Student: The target is an OmpA/MotB family protein from Alcaligenaceae, possibly just one domain of it: MSFRISNEILFPSGQADLALTGSDVLDRLANVLARNPYPLSIEGHTDIIPIQNDRFASNWELATARATSVVRYLSRHGIASDRMRAVGYAHTRPLTTNDTPQGRSTNRRVELIMDIPPAR

The starting antibody Fv, numbered sequentially along each chain, is: VH: QVQLQQPGAELVKPGASVKLSCKASGYTFSVKAIHWVKQRPGHGLEWIGEILPSLDLTNYNEKIQKKATLTADKSSSTAFMQLSSLTSEDSAVYYCARLNPQLVLDVWGAGTTVTVSS VL: DILLTQSPAILSVSPGERVSFSCRASQSVLNYLHWYQQRTNGSPRLLIKYATQSISGIPSRFSGSGSGTDFTLSINSVESEDIANYYCQQDDTLPFTFGSGTKLEIK

Computed backbone of the complex, before any changes:
Amino acid sequence: MSFRISNEILFPSGQADLALTGSDVLDRLANVLARNPYPLSIEGHTDIIPIQNDRFASNWELATARATSVVRYLSRHGIASDRMRAVGYAHTRPLTTNDTPQGRSTNRRVELIMDIPPAR
Amino acid sequence: QVQLQQPGAELVKPGASVKLSCKASGYTFSVKAIHWVKQRPGHGLEWIGEILPSLDLTNYNEKIQKKATLTADKSSSTAFMQLSSLTSEDSAVYYCARLNPQLVLDVWGAGTTVTVSS
Amino acid sequence: DILLTQSPAILSVSPGERVSFSCRASQSVLNYLHWYQQRTNGSPRLLIKYATQSISGIPSRFSGSGSGTDFTLSINSVESEDIANYYCQQDDTLPFTFGSGTKLEIK
């Protein structure tokens, strides 16, 4: 089971700290995720446009730091830390074309993937 | 704007209990943790614990004697701390504070001064 | 739990001087250290988050540095309104702890 959240909802441009209003969706997800013990993978994605600033040398650092911010937020909001891992994919896992602004916007996301074991 | 409202003072007798309130406004109360901090004159700040109202999830400072019970009423957007078996060492200012999305205590109440007198 | 030692207990300086507040942790807290100001009869006010990061609405004369066990809060030009107690706080490890505080006095 997976959830996709736009980076524009969660983070200010070029930043990995959650926006002050960006946590509302995570608050709702924490209530759902707290109902079970299943492992969670929190995965950061960017578009193809390289970021380089004083804090982040590449889309790899940015994507991983963003995933980490989400993990830390969830761990403080009822989700056991040992269920989670933070992963950065940078631009390497696009959902759609990077050639249009809409495609790039779709690719800029955090995915939360819950590993539900098969029924016995 | 985010605000936490606390009553200014409570006068109580030794051995009694008191329930301190922290009324939140300007954000969705149930999904943000409320922390409680004690300050005795000359002793600095001491973390008591936290509550996440949506999950009724509490964490207490296990390195000090437990005096506090944290609860929340989502319908009134109010967090409560009940202090029991009060002694003079419980005379202090008690603050509530909200954990923001960046995981820091950015909004504090004005504090409730509890005076335990015989 | 993690002990935060602040030194000195009292700083006394003239207006316009630079001051530095020290906070030492008994073990590494990485960058999970925050600074607060508390004026007489006031509640704590967040000044610096995560050792070095600024807070909207806080004067730019306040800055933070350090990581691990050794942290510094600095005011590059002290003003009379800065008379207060200053506390460091860690949230790396439960229970969360505050430093002993440093009182700033202006001559």
């Amino acid at each position: 089971m997976s959830f996709r959240i736009s980076n524009e909802i969660l983070f200010p441009s070029g930043q990995a700290d959650l926006a002050l209003t960006g946590s509302d969706v995570l608050d709702r997800l924490a209530n759902v995720l707290a109902r079970n013990p299943y492992p969670l993978s929190i995965e950061g994605h960017t578009d193809i446009i390289p970021i380089q600033n004083d804090r982040f040398a590449s889309n790899w650092e940015l994507a991983t730091a963003r995933a980490t911010s989400v993990v830390r937020y969830l761990s403080r909001h009822g989700i056991a830390s040992d269920r989670m891992r933070a992963v950065g994919y940078a631009h390497t896992r696009p959902l759609t074309t990077n050639d249009t602004p809409q495609g790039r916007s779709t690719n800029r996301r955090v995915e939360l993937i819950m590993d539900i074991p098969p029924a016995r | 704007q985010v605000q936490l409202q606390q009553p200014g003072a409570e006068l109580v007798k030794p051995g009694a209990s008191v329930k301190l309130s922290c009324k939140a406004s300007g954000y969705t109360f149930s999904v943000k943790a409320i922390h409680w901090v004690k300050q005795r004159p000359g002793h600095g700040l001491e973390w008591i614990g936290e509550i996440l109202p949506s999950l009724d999830l509490t964490n207490y400072n296990e390195k000090i004697q437990k005096k506090a019970t944290l609860t929340a009423d989502k319908s009134s957007s109010t967090a409560f701390m009940q202090l029991s078996s009060l002694t003079s060492e419980d005379s202090a200012v008690y603050y509530c504070a909200r954990l923001n999305p960046q995981l820091v205590l950015d909004v504090w109440g004005a504090g409730t001064t509890v005076t335990v007198s015989s | 739990d993690i002990l935060l030692t602040q030194s000195p207990a009292i700083l006394s300086v003239s207006p316009g001087e630079r001051v530095s507040f020290s906070c030492r942790a008994s073990q590494s807290v990485l960058n999970y250290l925050h600074w607060y100001q508390q004026r007489t009869n006031g509640s704590p006010r967040l000044l610096i988050k995560y050792a070095t990061q600024s807070i909207s609405g806080i004067p730019s004369r306040f800055s933070g540095s350090g990581s691990g066990t050794d942290f510094t809060l600095s005011i590059n030009s002290v003003e009379s309104e800065d008379i207060a107690n200053y506390y460091c706080q860690q949230d790396d490890t439960l229970p969360f702890t505050f430093g002993s505080g440093t009182k700033l006095e202006i001559k």

Tutor: None of these binders has been made or tested, and every structure and outcome is a prediction.

Student: What are HC leucine 52 to phenylalanine and HC leucine 103 to isoleucine likely to do to binding?

Tutor: Likely diminish it. In the parent sequence, HC Leu52 rests against target His77, and HC Leu103 against target Arg72, Tyr73 and Arg76. The candidate has no reliable pose. A bulkier ring or an earlier branch in the side chain may fit poorly against this helix, but either edit could be responsible.

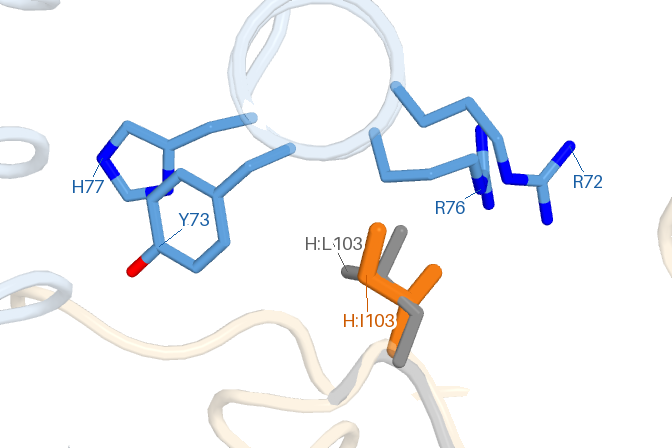
HC leucine 103 to isoleucine is shown beside target Arg72, Tyr73, Arg76 and His77, with the old side chain gray, the new one orange and the target's residues blue. The close-ups each come from a single predicted structure, whose polar contacts are dashed; only those that persist from model to model count as bonds in the text.

Student: What happens to binding if we go with HC leucine 99 to valine and HC glutamine 102 to phenylalanine?

Tutor: It is predicted to get much weaker. HC Leu99 lies against target Arg76, while HC Gln102 touches target Asp17 and hydrogen-bonds to the backbone of Leu18. The candidate cannot be placed with confidence. Valine has less reach and phenylalanine's ring cannot make that hydrogen bond, so both may contribute.

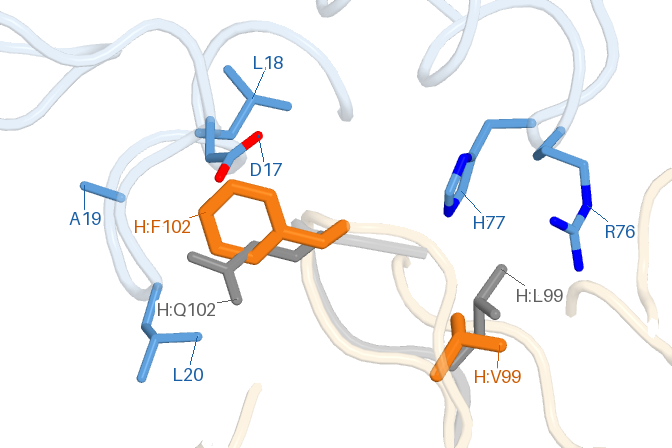
HC glutamine 102 to phenylalanine and leucine 99 to valine are laid onto the parent's pose, near target Asp17, Leu18, Arg76 and His77.

Student: Is the HC leucine 55 to arginine variant a stronger binder than the parent sequence?

Tutor: Yes, it is predicted to be stronger, and it becomes the parent sequence. In CDR-H2, the leucine packs against target Ala34 and Gly78. The arginine only grazes those two, Asn31 and His77, and HC Ser54 loses its hydrogen bond to target Asn31. These contacts don't explain the gain.

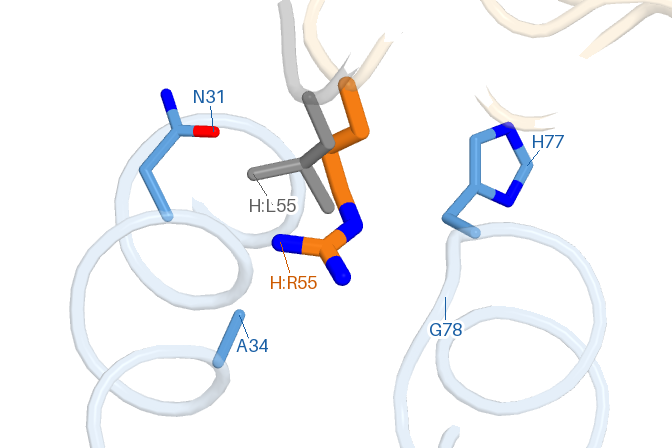
HC leucine 55 to arginine is shown with target Asn31, Ala34, His77 and Gly78.

Student: Can HC leucine 57 to aspartate with LC phenylalanine 96 to leucine be regarded as beneficial for engaging the target?

Tutor: No, the pair is predicted to be detrimental. HC residue 57 just brushes target Gly78 either way. LC Phe96 packs against target Arg76, whereas leucine keeps no stable contact. An aromatic face suits arginine's flat, charged end, so losing the ring plausibly costs more than HC Arg55 gains by settling against target Ala34. The aspartate may share the blame.

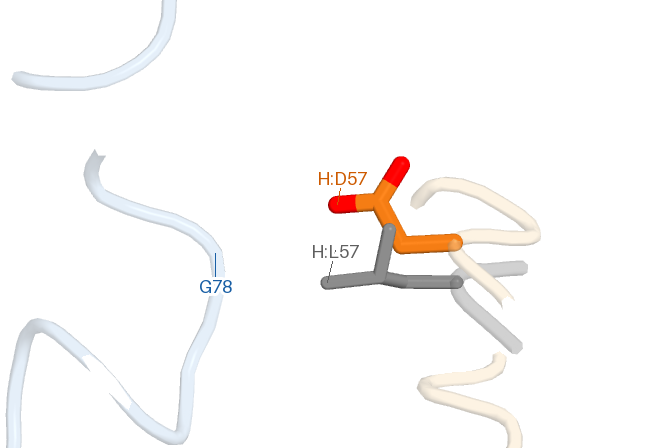
HC leucine 57 to aspartate is shown beside target Gly78.

Student: What are HC proline 101 to histidine and LC leucine 94 to lysine likely to do to binding?

Tutor: Likely enhance it, and both carry forward. In CDR-H3, Pro101 sits against target Leu20 and Ser23, while histidine sits against Ala19 and Leu20. LC residue 94 has no lasting target contact before or after. The gain comes despite HC Glu50 losing a salt bridge to target Arg76, and HC Gln102 losing its hold on target Leu18 and Leu20. Histidine's ring may fit this patch better, though this candidate cannot separate the edits.

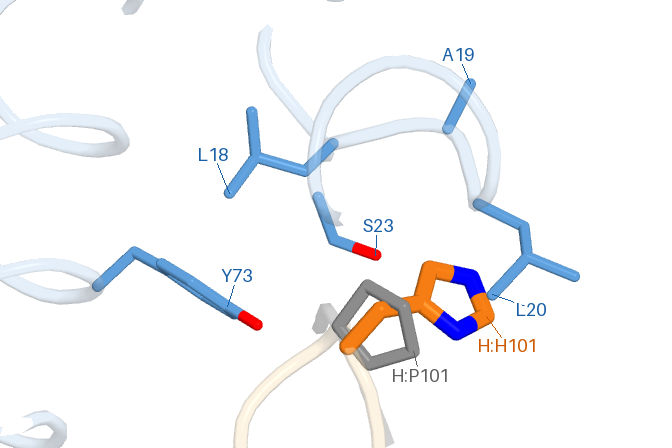
HC proline 101 to histidine is shown with target Leu18, Ala19, Leu20, Ser23 and Tyr73.

Student: What happens to binding if we go with LC tyrosine 32 to lysine and LC tyrosine 50 to phenylalanine?

Tutor: It is expected to get weaker. LC Tyr32 packs against target Arg72. Lysine does too, but brings a positive charge close to another, which probably causes repulsion. LC Tyr50's faint contact with Arg72 also disappears with its hydroxyl, so both edits may matter.

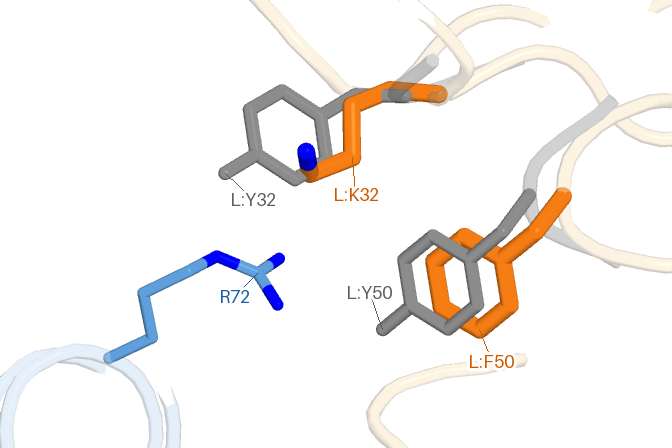
LC tyrosine 32 to lysine and tyrosine 50 to phenylalanine are shown around target Arg72.

Student: Is the variant with HC histidine 101 to phenylalanine and LC phenylalanine 96 to glutamate a stronger binder than the parent sequence?

Tutor: No, it is predicted to be far weaker. The edits replace the histidine against target Ala19 and Leu20 and the ring against target Arg76, and no dependable pose emerges. Glutamate could in principle pair with arginine, but both candidates lacking LC Phe96 fare worse, hinting that the ring matters. The larger, nonpolar ring at HC 101 could also be at fault.

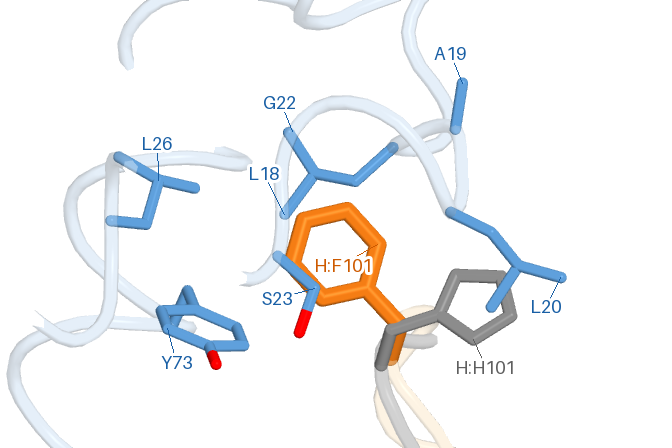
HC histidine 101 to phenylalanine is shown near target Leu18, Ala19, Leu20, Ser23 and Tyr73.

Student: Can HC phenylalanine 29 to serine with HC alanine 33 to proline be regarded as beneficial?

Tutor: Yes, the pair is predicted to be beneficial, and both join the parent sequence. Neither original CDR-H1 residue holds a contact with the target, nor does Ser29. Pro33, however, packs against target His77, and HC Leu57 now rests on target Gly78. Proline may add nonpolar surface while stiffening the loop, but the serine could help indirectly.

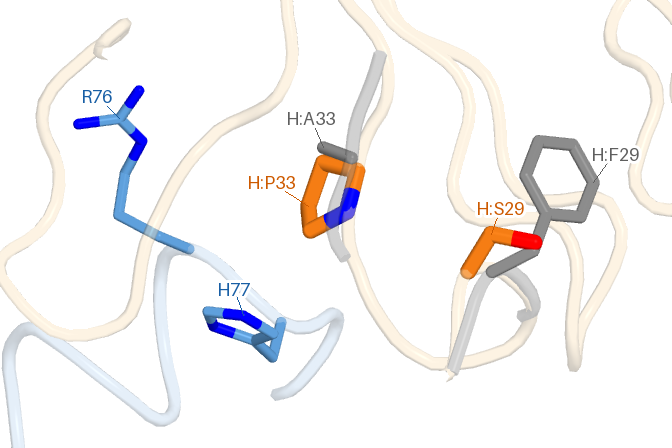
HC alanine 33 to proline and phenylalanine 29 to serine are shown with target Arg76 and His77.

Student: What are HC histidine 101 to tyrosine and HC leucine 103 to tyrosine likely to do to binding?

Tutor: Likely diminish it greatly. The parent uses His101 against target Ala19 and Leu20, and Leu103 against target Arg72, Tyr73 and Arg76. With two tyrosines, the pose is uncertain. Crowding is a reasonable guess, though I can't say at which position.

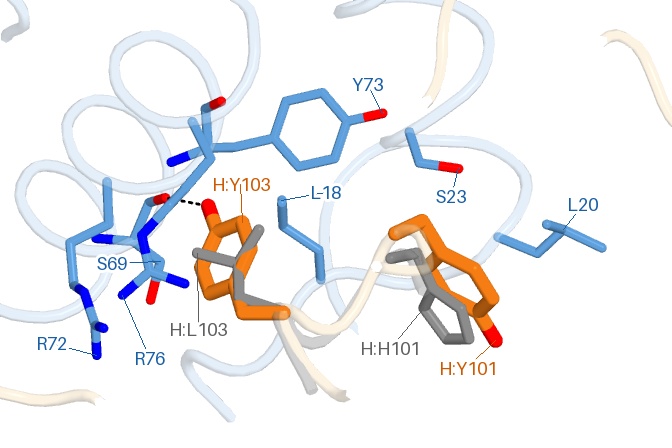
HC leucine 103 to tyrosine and histidine 101 to tyrosine are shown among target Leu20, Ser23, Arg72, Tyr73 and Arg76.

Student: What happens to binding if we go with HC histidine 101 to proline?

Tutor: It is predicted to weaken. Proline trades target Ala19 for Ser23, keeping Leu20. HC Val31 loses its packing on target Asp27, HC Lys32 its hydrogen bond to target Tyr73, and HC Arg55 its packing on target Ala34. New polar links from HC Ser30, Lys32 and Arg55 to target Asp27, Asp24 and Asn31, respectively, apparently don't compensate. This lone reversal supports histidine itself, perhaps because it seats the other loops better.

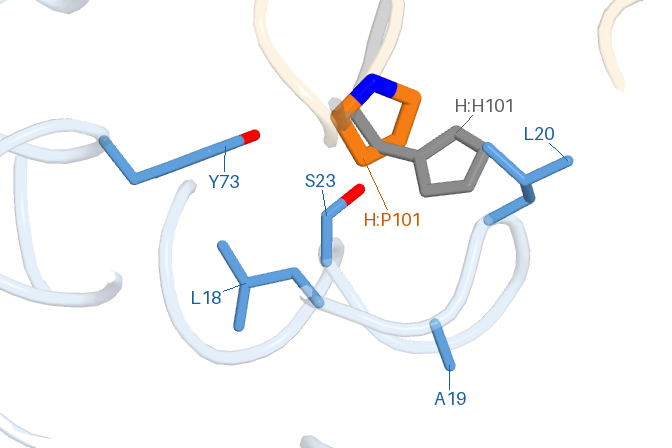
HC histidine 101 to proline is shown with target Leu18, Ala19, Leu20, Ser23 and Tyr73.

Student: Is the variant with HC histidine 101 to valine and HC glutamine 102 to asparagine a stronger binder than the parent sequence?

Tutor: No, it is computed to be weaker. Valine touches target Leu18, Leu20 and Ser23 but leaves Ala19, while residue 102 only skims target Asp17 and Leu18 either way. Some contacts appear, including a hydrogen bond from LC Tyr50 to target Arg72. Yet HC Val31 and Lys32 lose the same contacts as with proline, suggesting a similar unfavorable shift, though the asparagine may contribute.

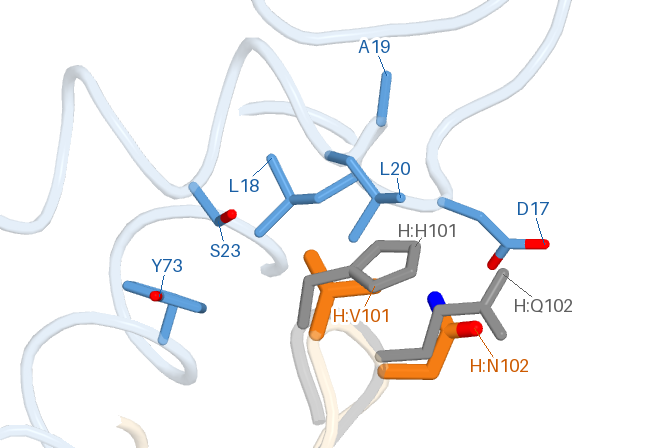
HC histidine 101 to valine and glutamine 102 to asparagine are shown near target Asp17, Leu18, Ala19, Leu20 and Ser23.

Student: Can HC leucine 57 to phenylalanine be regarded as beneficial?

Tutor: No, it is predicted to be inconsequential, so the leucine stays. Both side chains lie against target Gly78. With phenylalanine, HC Arg55 loses its packing and backbone hydrogen bond at that glycine, so the larger ring may merely replace what it displaces.

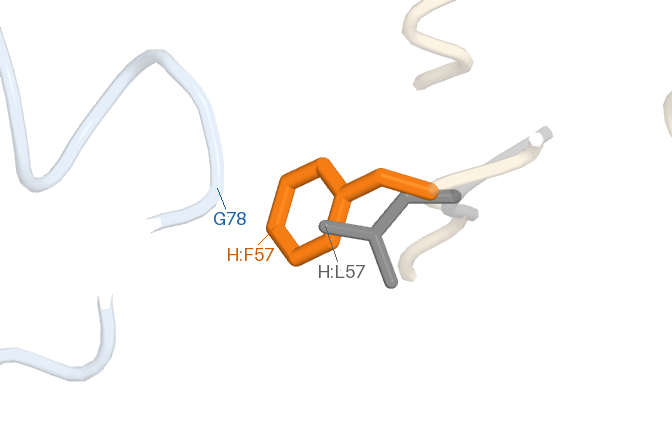
HC leucine 57 to phenylalanine is shown beside target Gly78.

Student: What are HC arginine 55 to histidine and HC leucine 103 to aspartate likely to do to binding?

Tutor: Likely diminish it sharply. In the current parent, HC Arg55 packs against target Ala34 and Gly78 and hydrogen-bonds to the backbone of His77 and Gly78. The candidate has no trustworthy pose. Histidine may be too short to reach that backbone, and aspartate gives up the nonpolar surface that HC Leu103 lays against target Arg72, Tyr73 and Arg76. Either could account for the drop.

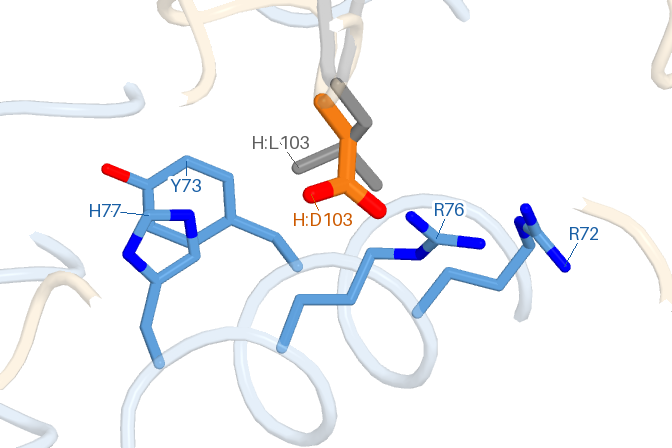
HC leucine 103 to aspartate is shown with target Arg72, Tyr73, Arg76 and His77.

Student: What happens to binding if we go with HC leucine 99 to aspartate?

Tutor: It is predicted to get far weaker. The leucine packs against target Arg76, and this edit alone leaves the pose unresolved. Despite the opposite charges, aspartate is probably too short and too costly to strip of water here. Together with the valine candidate, this suggests the site needs leucine's nonpolar reach.

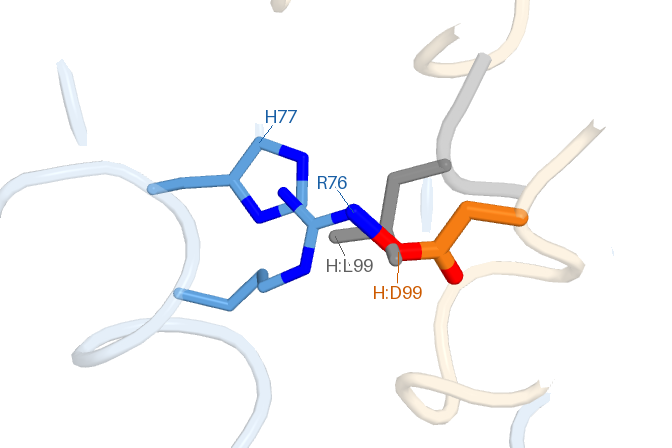
HC leucine 99 to aspartate is shown beside target Arg76 and His77.

Student: Which design comes out best overall?

Tutor: The one combining HC Ser29, Pro33, Arg55 and His101 with LC Lys94. It has a confident modelled interface and is predicted to bind far better than the starting design: VH: QVQLQQPGAELVKPGASVKLSCKASGYTSSVKPIHWVKQRPGHGLEWIGEILPSRDLTNYNEKIQKKATLTADKSSSTAFMQLSSLTSEDSAVYYCARLNHQLVLDVWGAGTTVTVSS VL: DILLTQSPAILSVSPGERVSFSCRASQSVLNYLHWYQQRTNGSPRLLIKYATQSISGIPSRFSGSGSGTDFTLSINSVESEDIANYYCQQDDTKPFTFGSGTKLEIK

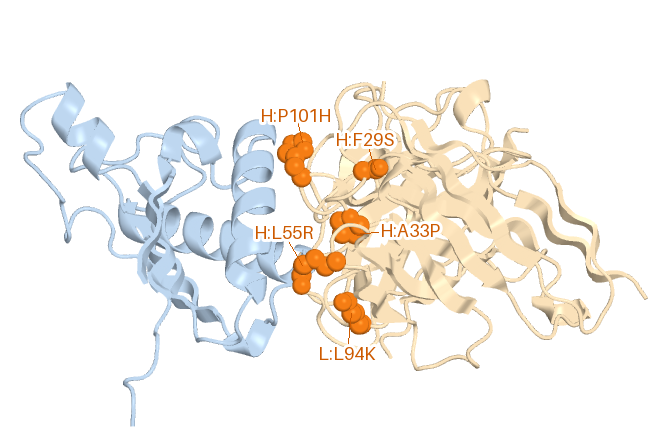
The whole final complex shows the target in pale blue, the binder in pale orange and the side chains that differ from the start as orange spheres.

Student: What does this target want from a binder?

Tutor: The predictions favor nonpolar and aromatic packing around target Arg72, Tyr73 and Arg76, supplied by HC Leu99 and Leu103 and LC Tyr32 and Phe96, with LC Asp91 forming a salt bridge to Arg76. They favor histidine at HC 101 against target Ala19 and Leu20. On the neighboring stretch, HC Val31 packs on target Asp27, while HC Lys32 pairs with that charge and hydrogen-bonds to target Ser23 and Tyr73.

Around target His77 and Gly78, they favor nonpolar HC Pro33 and Leu52, leucine or phenylalanine at HC 57, and a long hydrogen-bond donor, arginine, at HC 55.

They argue against aspartate at HC 99, even beside an arginine, and proline at HC 101. More tentatively, since these edits come in pairs, avoid positive charge at LC 32, losing the ring at LC 96, larger rings at HC 101, and replacing the leucine at HC 103.